The target is the GIY-YIG catalytic domain protein from [Eubacterium] brachy.

Target sequence: MSVINYVYILECSDNTLYTGWTTDLKKRISAHNSGKGAKYTKSRLPVKLVYFESFSVENFKRTPTDFGCTDPAVRCKKAATAREYAIKKLSKKEKLKLMSGFKLPEDFR

Starting binder sequence: SFEKEFRRRARKFEDKRIDSIFEKVLKKSGGEKEKVKKELIKMSLKASLKDFYAIFELLAIVDYIQ

Computed backbone of the complex, before any changes:
Amino acid sequence: MSVINYVYILECSDNTLYTGWTTDLKKRISAHNSGKGAKYTKSRLPVKLVYFESFSVENFKRTPTDFGCTDPAVRCKKAATAREYAIKKLSKKEKLKLMSGFKLPEDFR
Amino acid sequence: SFEKEFRRRARKFEDKRIDSIFEKVLKKSGGEKEKVKKELIKMSLKASLKDFYAIFELLAIVDYIQ
């Protein structure tokens, strides 16, 4: 079974944005809102999911094999954590631009 | 050379987005490995998700080539 890596943005109660990574988006958001999440979000509850990106192993099966044959699941996680780092470096204005046009799927509300 | 190996490996993806980003990074940085790597990292920080995937694959190539 393929693991999906999520990079997500939460809107905190003070209107600041928090960027995170997880393999279980619904569980992680619940943990945040129950005070079992990050230090940053604990003092800014409630939080609301406003954006995410999905990283699937299927996206990495196209890597040519003479490349040193890195496991697609390992590459998927590395890509997601690198993306999380990149998004964390964005200003709030840049994050809002990234999120423009994003519609939260019904099953994540 | 680094540039020839970089090009050879990038072409194996047969991917127009990878090809486009590949040519852009070479134009900006020439064929020198460390400059190519620095430019790819810079490009990755503000990339769309689709561009990010392509940049990530190109960075893996750079890290693989001696």

Nothing here has been measured; every structure and every effect on binding is a prediction.

The predicted affinity of K46M+E57V comes out far behind that of the starting design. Binder K46, in a loop, forms a salt bridge with target E94, and E57, on the binder's fourth helix, forms another with target R75. Methionine merely rests against the target's L90 and E94, while valine grazes its F67. Losing the charge pairs is the likely cost, though I can't divide it between them.

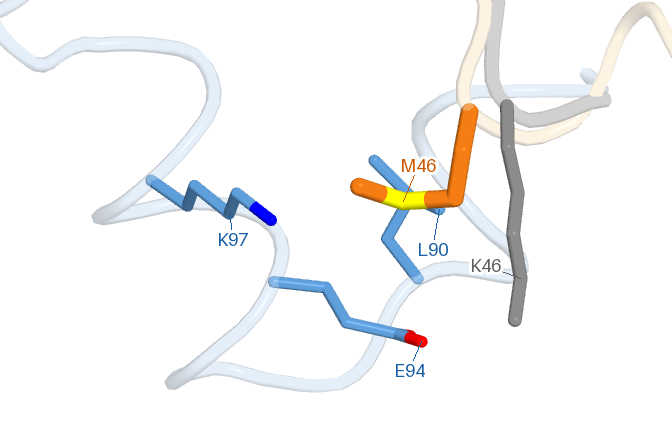
K46M near target L90, E94 and K97, with the old side chain gray, the new one orange and target residues blue. Only one of the repeated predictions is pictured each time, with dashes for its possible hydrogen bonds; the discussion ignores those that don't recur across predictions.

All told, F13W+A60T is predicted to bind more strongly, and it becomes the current lead. On the binder's first helix, tryptophan lies against target T63 and P64 just as phenylalanine did, perhaps covering this loop better with its larger ring. T60 only brushes target F67 and R75, whereas alanine packed against F67. Either substitution could be responsible.

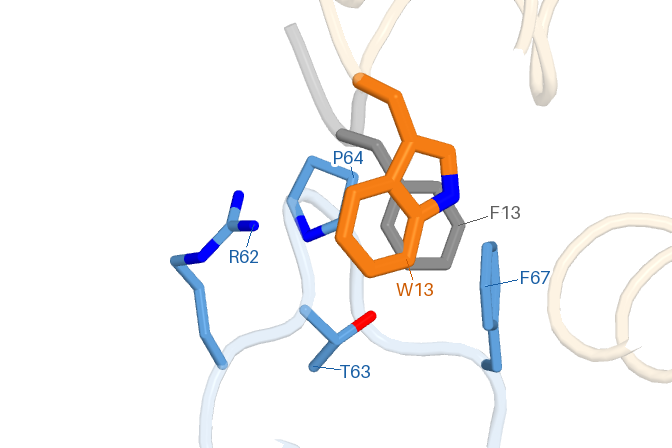
F13W beside target R62, T63, P64 and F67.

With K12F+F56L+Y64H, modelled binding weakens sharply. Binder F56, on the fourth helix, sits against target F60, K78 and A79, and leucine reaches only A79. F12 keeps the lysine's contact with target P64 but not T65, while H64 preserves the tyrosine's packing and backbone hydrogen bond with target F67. I suspect position 56 most.

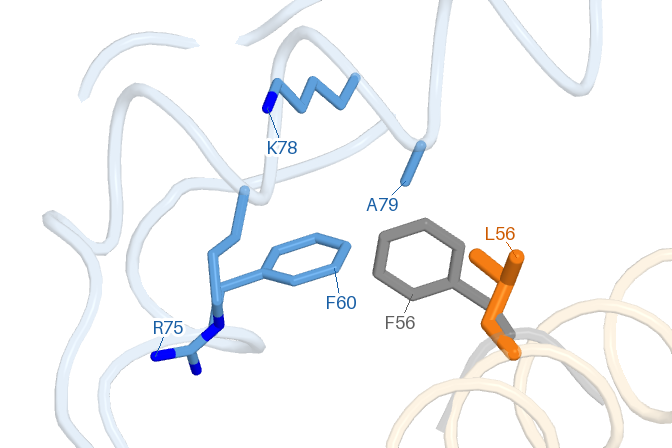
F56L with target F60, R75, K78 and A79.

Set against the current lead, K12R+F52L is judged far worse in predicted binding. No reliable bound structure emerges, so its contacts can't be read. Binder F52 normally nestles among target F55, A79, A82 and R83, a space leucine may underfill, but the change at K12 could also contribute.

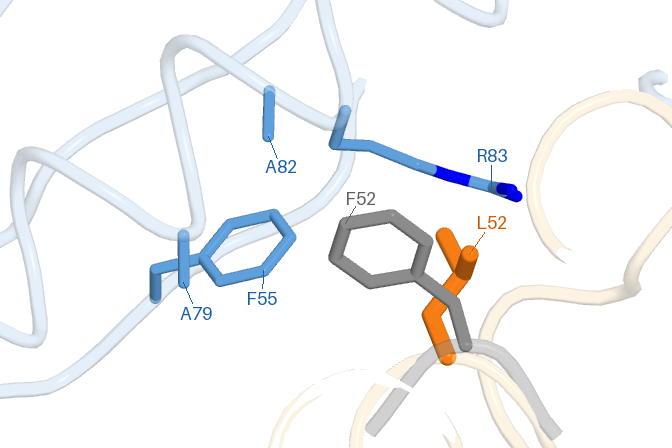
F52L laid onto the earlier design's pose, with target F55, A79, A82 and R83.

Computed binding drops steeply with S48N+T60I+I61Y. In the binder's loop, N48 skims target R83 as serine did. On the fourth helix, I60 now leans on target R75, and Y61 takes over the isoleucine's contact with target F67. The binder's E57 loses its salt bridge to R75, and its K12 and W13 lose some hold on the target loop, so the added bulk may be unsettling the neighbors.

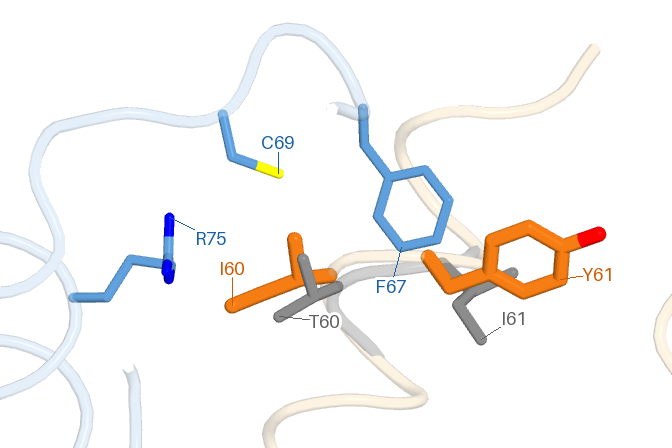
T60I and I61Y near target F67, C69 and R75.

I'd call F56L on its own a heavy loser for predicted binding. Leucine again touches target A79 without reaching F60 or K78, and binder F52 slips off A79 too. This substitution is enough to account for the earlier triple mutant's decline, and it suggests that a hydrophobic side chain here also needs the ring's reach.

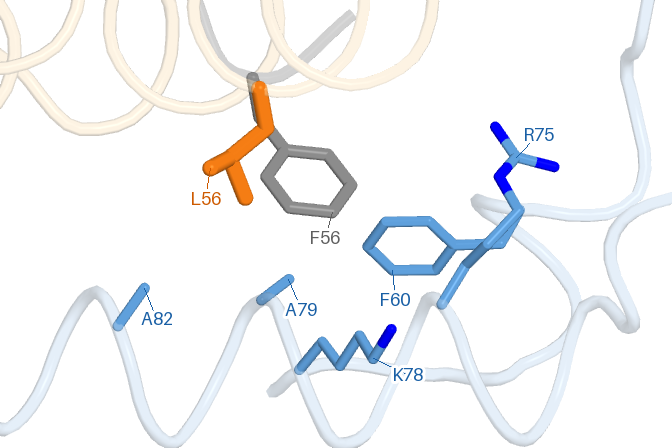
F56L among target F60, R75, K78, A79 and A82.

The modelled affinity of Y53F+F56M falls well short of the current lead's. Without its hydroxyl, binder residue 53 gives up a hydrogen bond to the backbone of target S54, though it still packs against the target's F55 and F60 and adds N59. Methionine at 56, like leucine, retains only target A79, so flexibility seems a poor replacement for a flat ring.

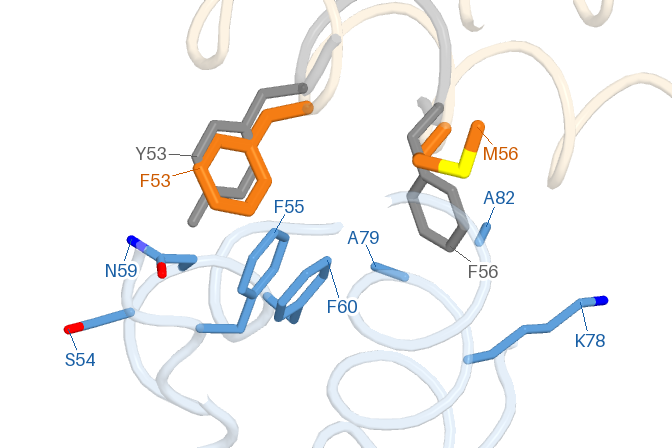
Y53F and F56M with target S54, F55, N59, F60, K78, A79 and A82.

Overall, F52Y+F56R is expected to bind much more weakly. Binder Y52 gains hydrogen bonds to the backbone of target A79 and R83 but leaves A82, and binder K12 picks up a salt bridge with target D66. Arginine at 56, however, holds only target A79 and brings a positive charge near the target's K78 and R75. That probably outweighs the gains, leaving the tyrosine's own worth unclear.

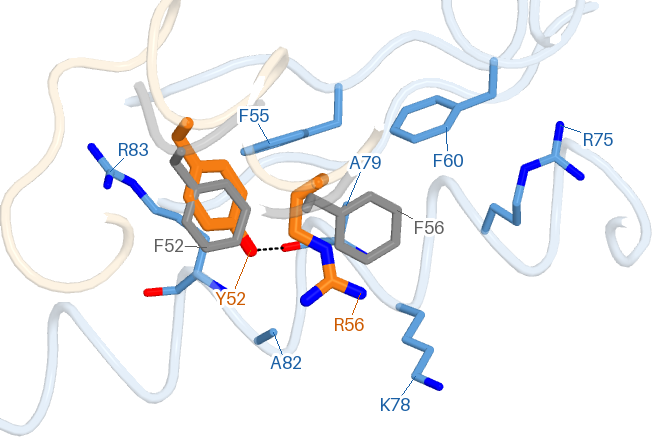
F52Y and F56R amid target F55, F60, R75, K78, A79, A82 and R83.

When I61K is introduced, the predicted interaction weakens greatly. Isoleucine on the binder's fourth helix packs against target F67, whereas lysine finds no lasting partner. Binder K12 and W13 also let go of target P64, and W13 of T63. I infer that a compact hydrophobe at 61 helps seat this whole target loop against the binder.

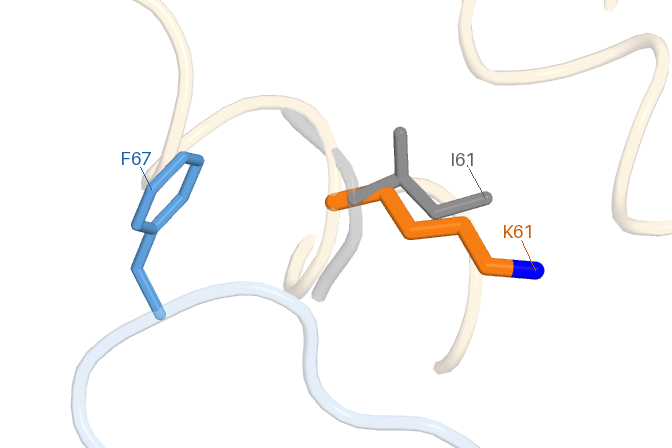
I61K next to target F67.

The computed binding of K46H+F52T+Y64R is judged much poorer. The complex can't be modelled with confidence, so I can only point to what the binder gives up: the lysine that pairs with target E94, the ring beside target A82 and R83, and the tyrosine on target F67. Both mutants lacking a ring at 52 have now failed to settle, though neither isolates that change.

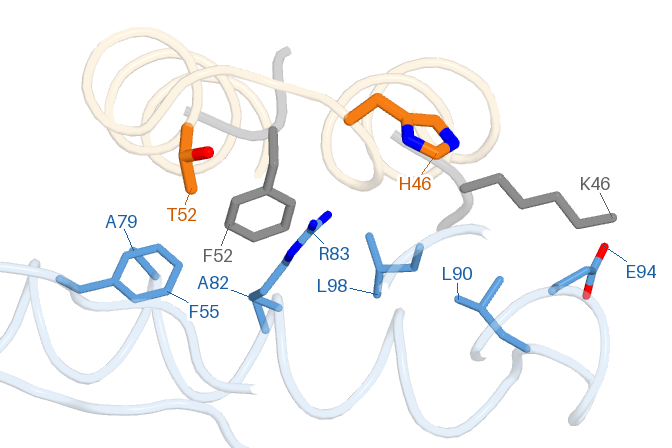
F52T and K46H with target F55, A79, A82, R83, L90, E94 and L98.

With L45I, predicted binding goes up, and this mutant becomes the current lead. On the binder's third helix, residue 45 stays on target A86 but trades Y85 for K89, and neighboring K46 now packs against its salt-bridge partner, target E94. Isoleucine's branching apparently fits this helical surface better. Binder Y64 loses its hydrogen bond to target F67, which suggests that bond is dispensable.

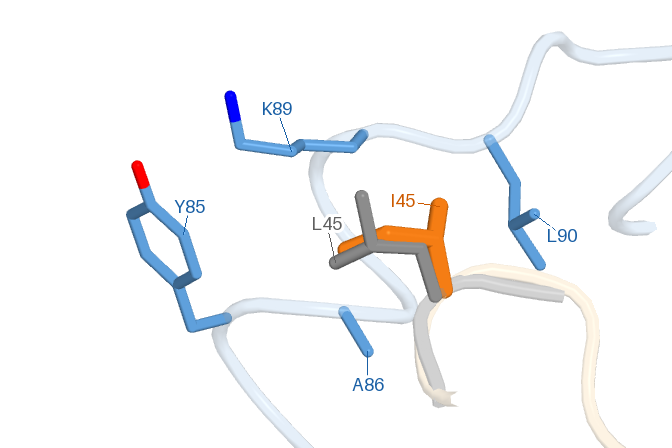
L45I against target Y85, A86, K89 and L90.

I'd rate F56E+E57M+Y64I a major loss for predicted binding. Glutamate at binder position 56 touches only target A79, even with target K78 nearby to offer a complementary charge. M57 exchanges the salt bridge with target R75 for packing on target F60, while I64 stays on target F67. The missing ring and salt bridge are the likeliest causes.

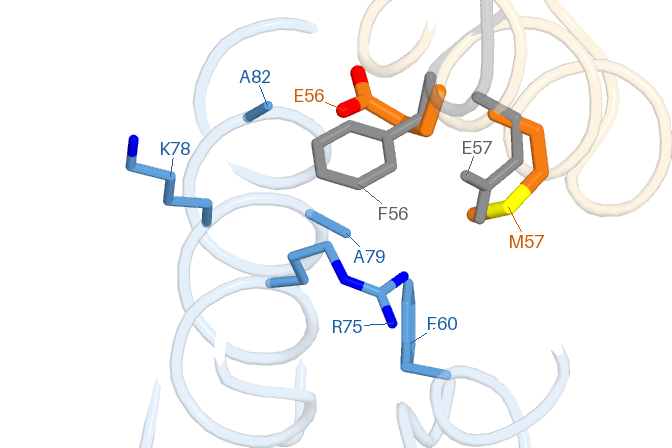
F56E and E57M near target F60, R75, K78, A79 and A82.

In predicted affinity, R9P+E57L+Y64N comes out behind the current lead. Binder P9 packs against target F67, which arginine only grazed, and N64 keeps the tyrosine's contact there. L57, though, forfeits the salt bridge to target R75 and scarcely reaches target P64. Proline may also strain the binder's first helix, where K12 loses touch with P64.

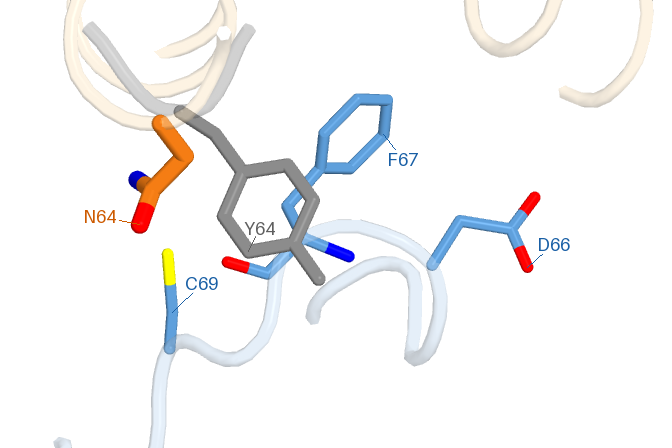
Y64N beside target D66, F67 and C69.

Taken together, W13F+K16P+F56L should bind far more weakly, according to the prediction. Binder W13 spans target R62, T63 and P64, while phenylalanine covers only P64. Position 16, on the second helix, has no stable target contact with either side chain. Since F56L again keeps only target A79 and is costly alone, this says little about the other two substitutions.

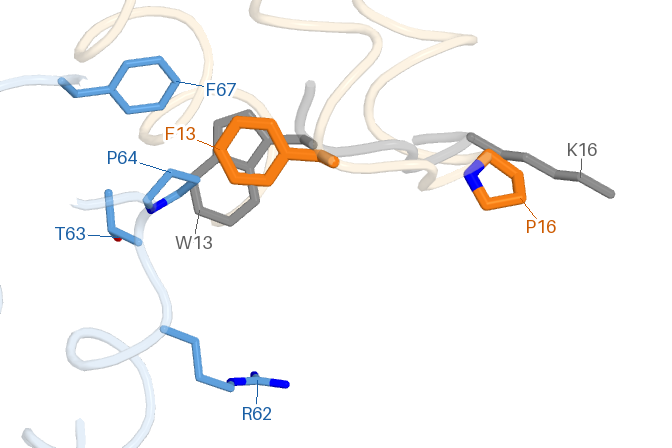
W13F and K16P, with target R62, T63, P64 and F67.

With R11K+I18M, modelled binding should persist about unchanged, and the current lead stays. These positions, on the binder's first and second helices, make no steady contact with the target before or after. Binder R9 gains a contact with target F67 as T60 loses one, a reshuffle with no apparent net effect.

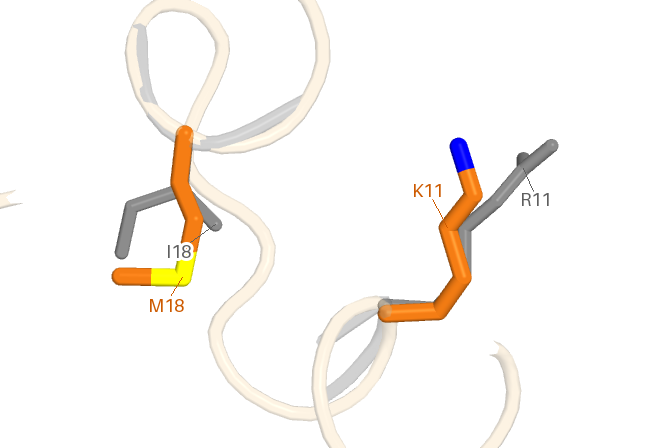
R11K and I18M, with no target residue close enough to draw.

Compared with the current lead, E3K+Y53L+Y64L is judged better in predicted binding and takes its place. Binder residue 3 stays clear of the target. L53 retains target F55 but not F60, and L64 packs on target F67 as tyrosine did. Binder W13 gains F67, while F52 loses F55. These contacts don't clearly explain the improvement, but neither tyrosine appears essential.

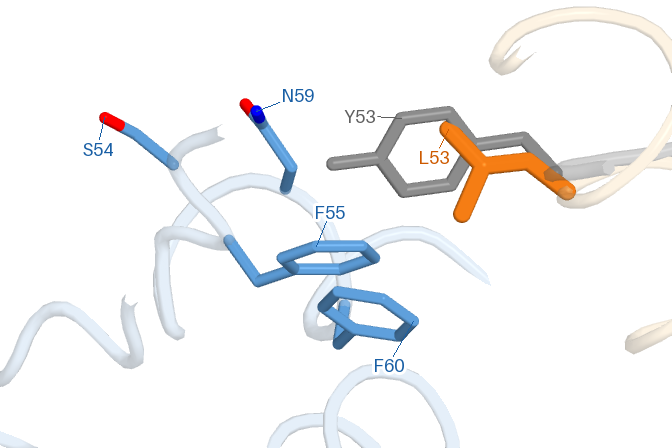
Y53L near target S54, F55, N59 and F60.

That mutant is the best design overall. It carries E3K+F13W+L45I+Y53L+A60T+Y64L, has a confidently modelled interface, and is predicted to bind far better than the starting design.

Final binder sequence: SFKKEFRRRARKWEDKRIDSIFEKVLKKSGGEKEKVKKELIKMSIKASLKDFLAIFELLTIVDLIQ

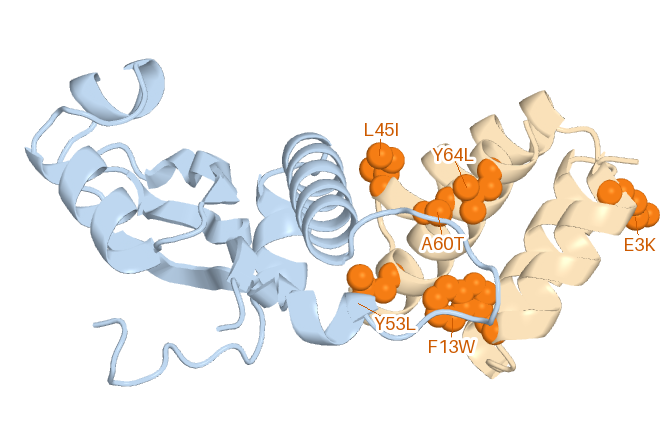
The final complex, with the target pale blue, the binder pale orange and side chains that differ from the start as orange spheres.

For this target, the predictions favor a binder with phenylalanine at 56, against target F60, K78 and A79, and probably another at 52, against target A82 and R83. Around that core they favor isoleucine at 45 on target A86 and K89, and they accommodate leucines at 49 and 53 on the strand bearing target F55. The target loop from T63 to F67 suits nonpolar partners, here W13 and L64. Isoleucine at 61 is worth keeping too, although it makes no steady contact in the final model. The binder's K46 and E57 are best left paired with target E94 and R75, though neither was changed alone. The things to avoid are a smaller, flexible or charged replacement for F56, lysine at 61 and, more tentatively, losing the ring at 52 or adding bulk at 60 and 61 together.